Our starting design was an 88-residue helical minibinder, and its target was Protein PHLOEM PROTEIN 2-LIKE A1-like, from malvids, or possibly one domain of it.

The target: MKFKGEAATTNVTSEVFLEHKRKKTWIDKKSGGHCFMLYPRSLYITWNSHPYWTWNCFKETSDDNIEVAKLLAVCWLDVRGKFKISDLSPGIVYELVYDVKLTKGASGWELPVTLRLSLPSGEVRDRQVSLLEKTRGKWIELNVGNSLTQSGETREVCFDIYQHEGHWKTGLIIRGAILRPKDHSTP

The starting binder: QLEEILRLLRGEFTRDVAAEALDMVDDVLDDIFQNGAGDITEDDIDMLEDVQILLAKAVIAFDAGDRAEAERHRRRALRIMEKILRQR

This is the structural model for those sequences.
Amino acid sequence: MKFKGEAATTNVTSEVFLEHKRKKTWIDKKSGGHCFMLYPRSLYITWNSHPYWTWNCFKETSDDNIEVAKLLAVCWLDVRGKFKISDLSPGIVYELVYDVKLTKGASGWELPVTLRLSLPSGEVRDRQVSLLEKTRGKWIELNVGNSLTQSGETREVCFDIYQHEGHWKTGLIIRGAILRPKDHSTP
Amino acid sequence: QLEEILRLLRGEFTRDVAAEALDMVDDVLDDIFQNGAGDITEDDIDMLEDVQILLAKAVIAFDAGDRAEAERHRRRALRIMEKILRQR
Repeated sequence: MKFKGEAATTNVTSEVFLEHKRKKTWIDKKSGGHCFMLYPRSLYITWNSHPYWTWNCFKETSDDNIEVAKLLAVCWLDVRGKFKISDLSPGIVYELVYDVKLTKGASGWELPVTLRLSLPSGEVRDRQVSLLEKTRGKWIELNVGNSLTQSGETREVCFDIYQHEGHWKTGLIIRGAILRPKDHSTP
Repeated sequence: QLEEILRLLRGEFTRDVAAEALDMVDDVLDDIFQNGAGDITEDDIDMLEDVQILLAKAVIAFDAGDRAEAERHRRRALRIMEKILRQR
């Protein structure tokens, strides 16, 4: 299948890397809304260095290495994402998800984690999610919640994953947080 | 190098040795992630990730002054590394 008129009908990537490859943005084809991937260096991770966390690279494209954050061992698990609502497409219901994987040997997930959505209004929504029964070795999405983007809103939405109990937690890998229109994948 | 990690675990085990071994396991896993596994199996990768966590716990145990706990983690890591190298 050779390109015919590719210069005129070129299928180009709509993905753009921002802030020294700490973020990625693209347009959702269905809704026309702006989507964002926040890689873990854009997140606020408590204790984010050896020996508690380590940073591994992987290729997003043939030319780019992007770091993931791998939890080695902490008691105080606390990861926060923040995003300015004015950078999102206005008037769209967005979903906010963490893209994560548990290693085969991951431990300490007997108690659920809290996924917290904090809106500029001061409203906070908590959801308890068990990681104990999640499939190991595969990337999964943890939905923090949904937010309607009000036109003119200049403040941030915050989206957290945390577990603060005193037991050790191991083997969580974070690839990033995704902000995208809720209806992004429905044809 | 897998054999060098094993050598570190078999020798005098200090906080600095544990941290060095952790760095080496990190480098091995990062190389596999970037350049492919070569002859290393998925099971070996899972075991290396277990060793990574054990070495992190050993460093934390040393920092807490708990040498007995650090030694327990070393022994488990050592057994896993020996298993990986025997299967090769």

Every structure and outcome we will discuss was computed, and none was measured.

The binder rested on the target through two helices. On helix 2, L22 lay against the target's loop residues H50, P51 and L72, while D23, D26 and D30 made hydrogen bonds. On helix 3, D46 and E49 formed salt bridges with target K104 and K70, respectively. Farther along, A56, V59 and I60 gathered around target P51.

At each step, swaps were made in the binder, and the result was compared with the running best.

## Step 1

D23->P, D26->N, D30->L and E49->R were together predicted to be damaging. No reliable pose emerged, so we can reason only from the old contacts. Proline may have disturbed helix 2, and arginine put a positive charge where the binder had paired with target K70.

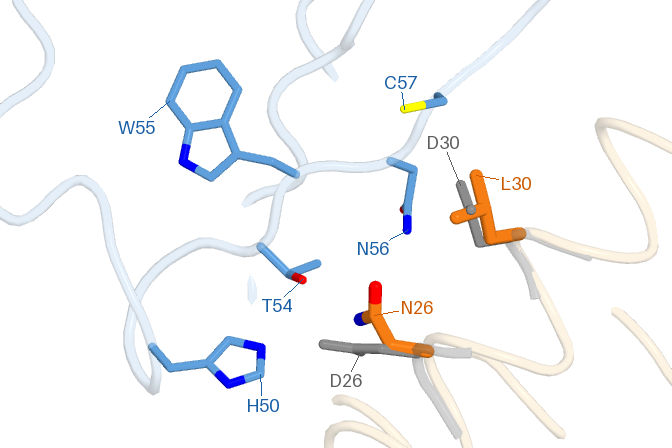
D26->N and D30->L are overlaid on the earlier pose, with old side chains gray, new ones orange, and target residues, including H50, T54 and C57, blue. These views use one predicted model apiece and draw its polar contacts as dashes; the discussion ignores those that don't recur across predictions.

## Step 2

The pair D23->A and I60->M underperformed in silico, and its placement was uncertain. Alanine could not keep the side-chain hydrogen bond to target H50, and flexible methionine may have fitted less neatly against target P51, Y52 and W168.

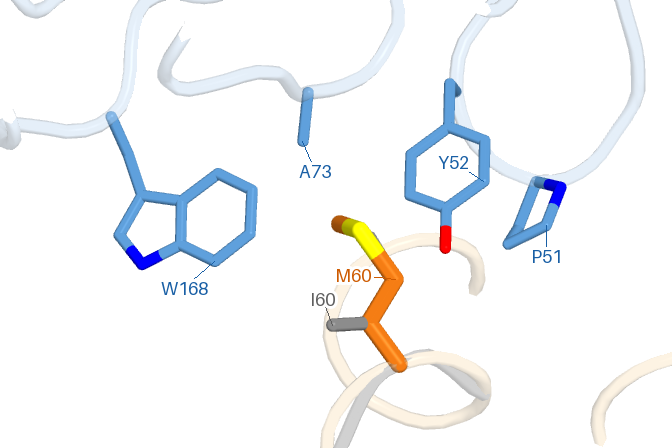
I60->M is overlaid on the earlier pose beside target P51, Y52 and W168.

## Step 3

For L22->Y, F33->E and Q34->T, the predicted effect was negative. The binder found no dependable position. Tyrosine was perhaps too bulky for leucine's place against target H50, P51 and L72, although both other swaps, near target C57, could have contributed.

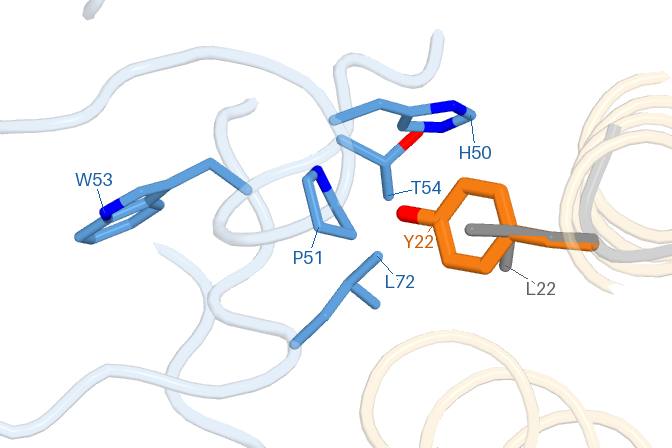
L22->Y is overlaid on the earlier pose near target H50, P51 and L72.

## Step 4

L22->Y returned with A56->T, and the combination was expected to hurt. Both original residues had leaned on target P51 and L72, and both replacements were larger. That suggested crowding, but the pose was too doubtful to confirm it.

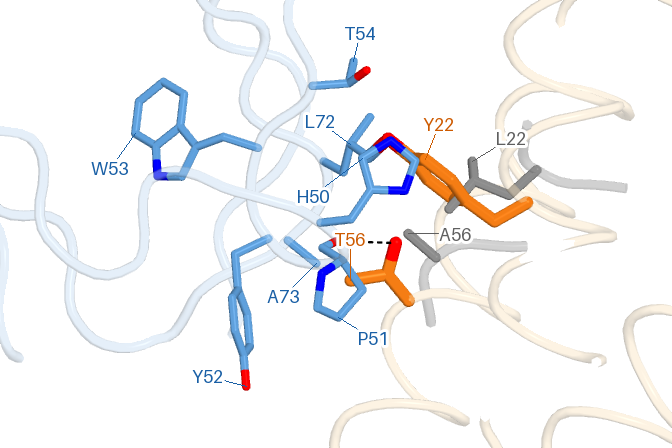
L22->Y and A56->T appear with target H50, P51 and L72.

## Step 5

F33->I, Q34->M, Q52->W and I60->V were predicted to destabilize the complex, and no clear arrangement emerged. Tryptophan removed the amide that had hydrogen-bonded to target K70, while valine offered less surface to target P51, Y52 and W168. Either might have mattered.

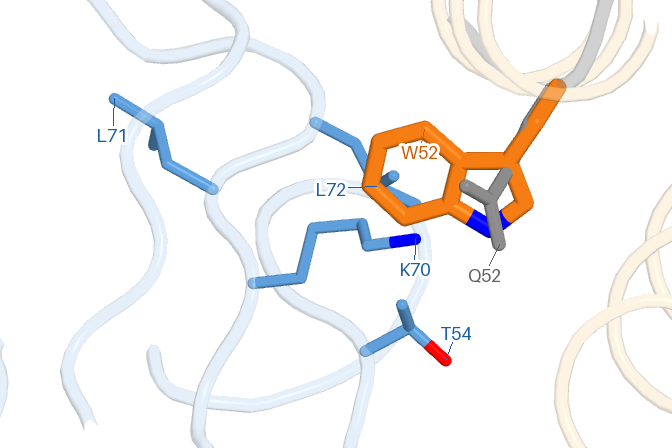
Q52->W is superimposed on the earlier pose beside target K70 and L72.

## Step 6

With D46->Y and Q52->Y, the design underperformed in silico and could not be placed reliably. Aromatic rings replaced the polar partners of target K104 and K70, and probably suited those lysines less well. The starting design remained the running best.

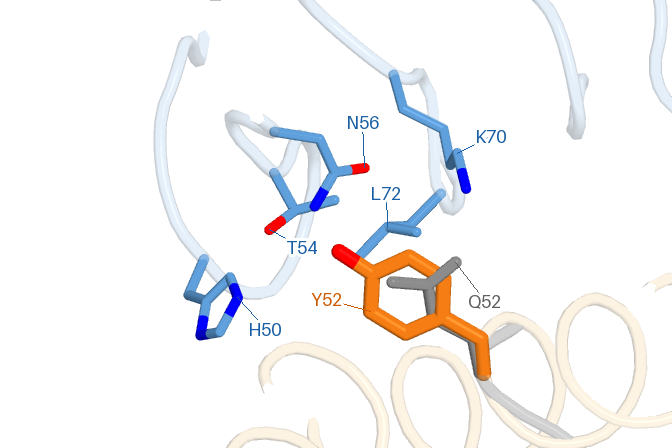
Q52->Y is superimposed on the earlier pose near target K70 and L72.

## Step 7

D26->E, E49->D and I53->T were predicted to be strongly advantageous, and all three entered the running best. The longer E26 kept its hydrogen bonds to target H50 and T54 and now also lay against H50. The shorter D49 retained the salt bridge to target K70, and T53 still met target T170.

Meanwhile, binder L22 lost contact with target P51 and L72, and binder D23 lost its hydrogen bond to target H50. With the charges unchanged, the gain plausibly came from better-matched side-chain sizes, though we cannot credit any single swap.

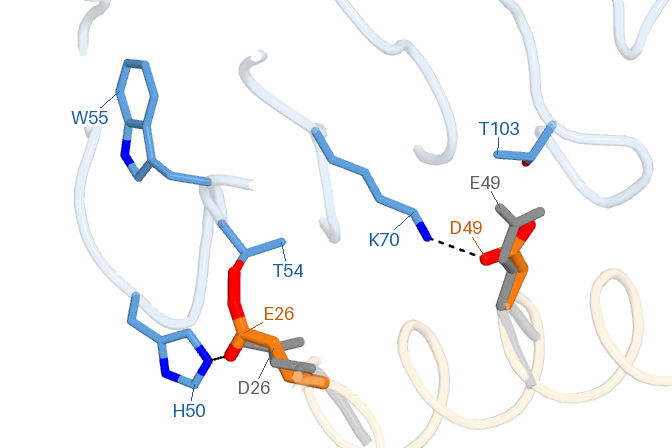
D26->E and E49->D appear with target H50, T54 and K70.

## Step 8

For E26->L, D43->E and T53->L, the predicted effect was strongly negative, and the pose was unresolved. Leucine could not reproduce glutamate's hydrogen bonds to target H50 and T54, a likely cost. The other leucine may have been too large beside target T170.

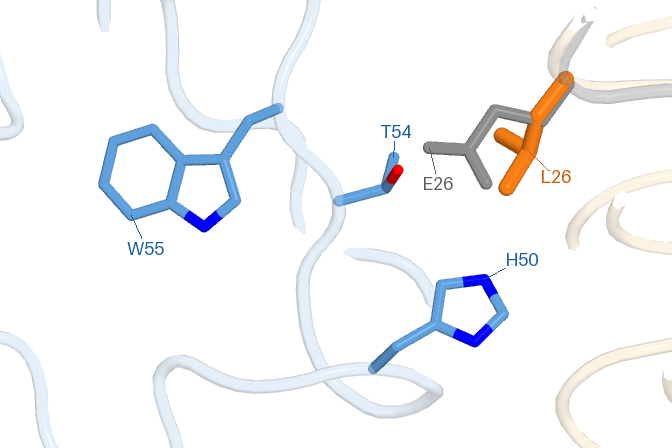
E26->L is overlaid on the earlier pose near target H50, T54 and W55.

## Step 9

F33->A, Q52->E, T53->I and A68->E were expected to hurt badly. Binder E52 gained a salt bridge to target K70, and binder I53 reached target L72 as well as T170. But alanine gave up the ring that had rested on target F58, while binder position 68 made no lasting contact. The missing ring, or the return to isoleucine, may have outweighed the added contacts.

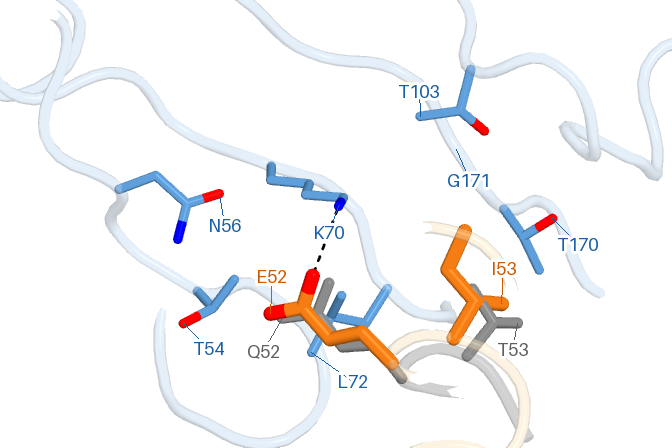
Q52->E and T53->I appear with target K70, L72 and T170.

## Step 10

L22->T with D30->E underperformed by a wide margin in silico. Threonine still touched target H50, but E30 lost aspartate's hydrogen bond to target N56. Binder D23 and E26 gained hydrogen bonds to target H50 and N56, respectively, so the contacts did not readily explain so large a drop.

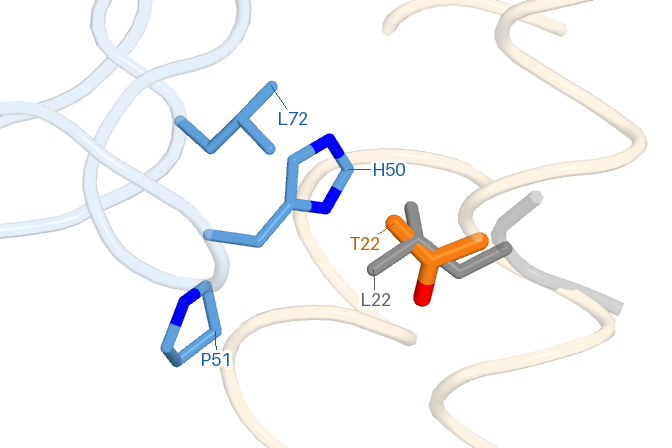
L22->T appears beside target H50, P51 and L72.

## Step 11

L29->F, F33->Y, Q52->F and V59->I were predicted to be severely damaging, leaving no trustworthy pose. Every swap added bulk, and phenylalanine could not supply glutamine's hydrogen bond to target K70. Two new rings near that lysine may have crowded it.

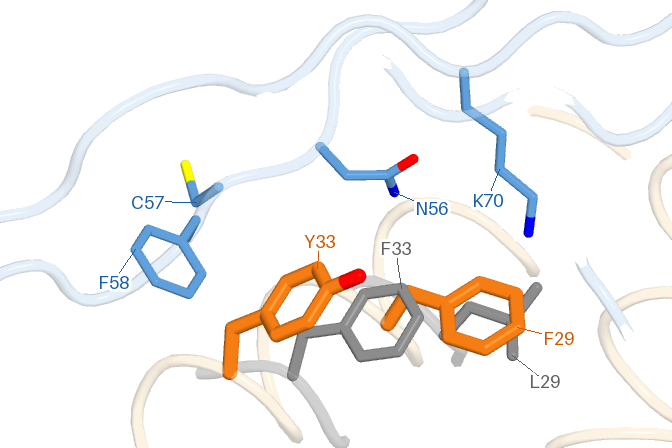
F33->Y and L29->F appear with target F58 and K70.

## Step 12

E26->H, D49->Q, Q52->W and V59->Y were predicted to destabilize the complex greatly. The binder's placement was uncertain, but the chemistry offered a likely reason: target K70 lost both its acid and its original amide partner, and the acid serving target H50 and T54 was gone too.

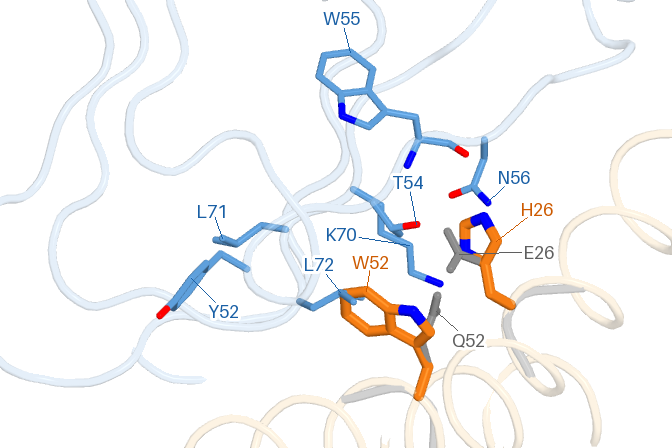
E26->H and Q52->W are overlaid on the earlier pose near target T54, K70 and L72.

## Step 13

The predicted effect of D43->P, D46->P and I60->V was sharply negative, with no convincing pose. Proline lacks the backbone hydrogen that helices rely on, so two of them may have distorted helix 3 near target K104. Valine also trimmed the side chain facing target P51, Y52 and W168.

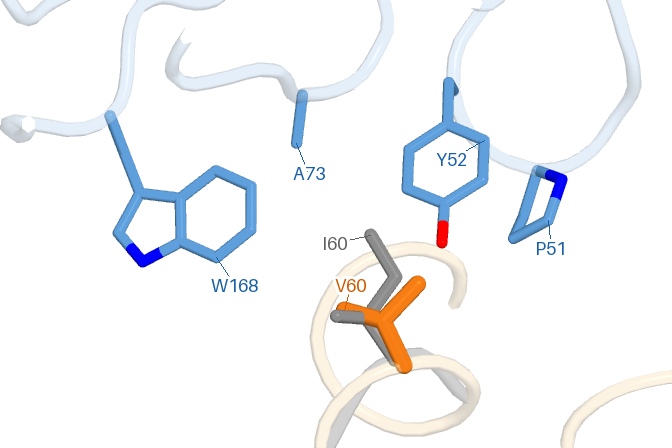
I60->V is superimposed on the earlier pose beside target P51, Y52 and W168.

## Step 14

D30->R and V59->I were expected to help, and both joined the running best. Arginine traded a hydrogen bond to target N56 for contact with target F58, and isoleucine stayed against target P51. Binder L22 regained target L72, and binder E26 settled against target N56. Closer packing may explain the gain. V59->I had also appeared in step 11, so that setback had said little about it alone.

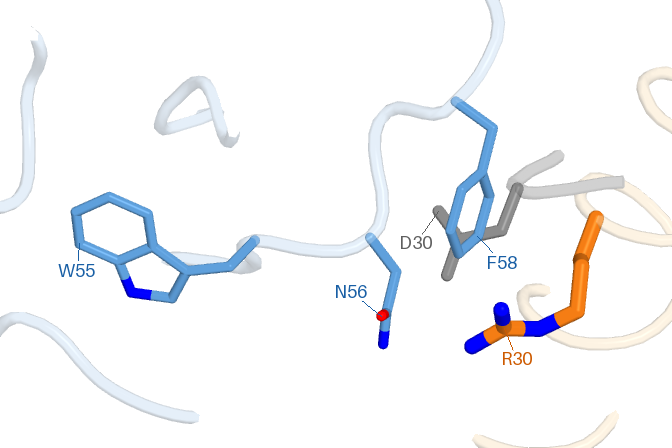
D30->R appears with target W55, N56 and F58.

## Step 15

E20->R, A21->L, Q52->E and K57->M were predicted to stabilize the complex, and all were kept. Binder E52 turned a hydrogen bond with target K70 into a salt bridge while staying against target L72. Binder K57 had touched target A73, whereas methionine met target W168. Binder R20 and L21 made no consistent contact, and binder R30 left target F58.

A second acid at the lysine and a nonpolar partner for the tryptophan were plausible contributors. Still, Q52->E had also been part of the loss in step 9, so its own effect remained unknown.

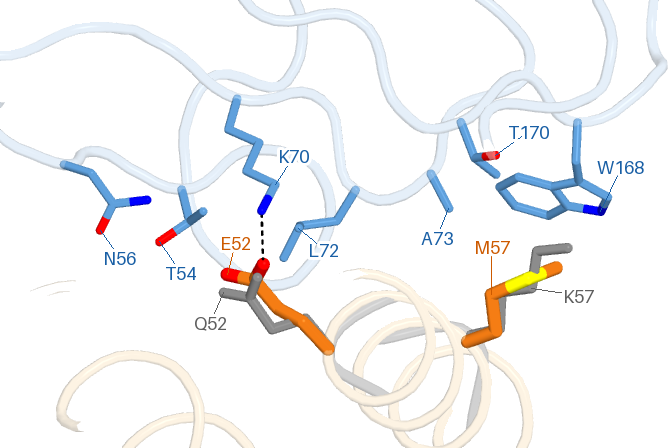
Q52->E and K57->M appear with target K70, L72, A73 and W168.

## The overall best

The best design combined the swaps of steps 7, 14 and 15. It far outperformed the start in silico, and its interface was predicted with confidence.

Its sequence: QLEEILRLLRGEFTRDVAARLLDMVEDVLRDIFQNGAGDITEDDIDMLDDVETLLAMAIIAFDAGDRAEAERHRRRALRIMEKILRQR

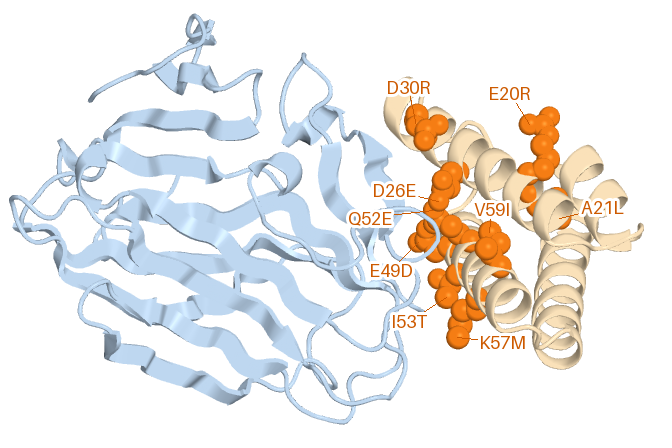
The whole final complex shows the target in pale blue, the binder in pale orange, and side chains changed from the start as orange spheres.

So what did this target want? The predictions favored acids at its polar sites: binder E26 hydrogen-bonding to target H50 and T54, and binder D49 and E52 pairing with target K70. Alongside them, binder D46 lay against target K104, and a small T53 met target T170.

They also favored moderately sized nonpolar side chains over the target's H50, P51, Y52, L72 and W168, supplied by binder L22, M57, I59 and I60 around a small A56. Binder F33 provided an aromatic partner for target F58.

Because swaps always came in groups, the warnings are tentative. The predictions disfavored designs with prolines in the contacting helices, aromatic rings at binder positions 22 or 52, no acid at 26 or 49, or replacements for binder F33 or I60.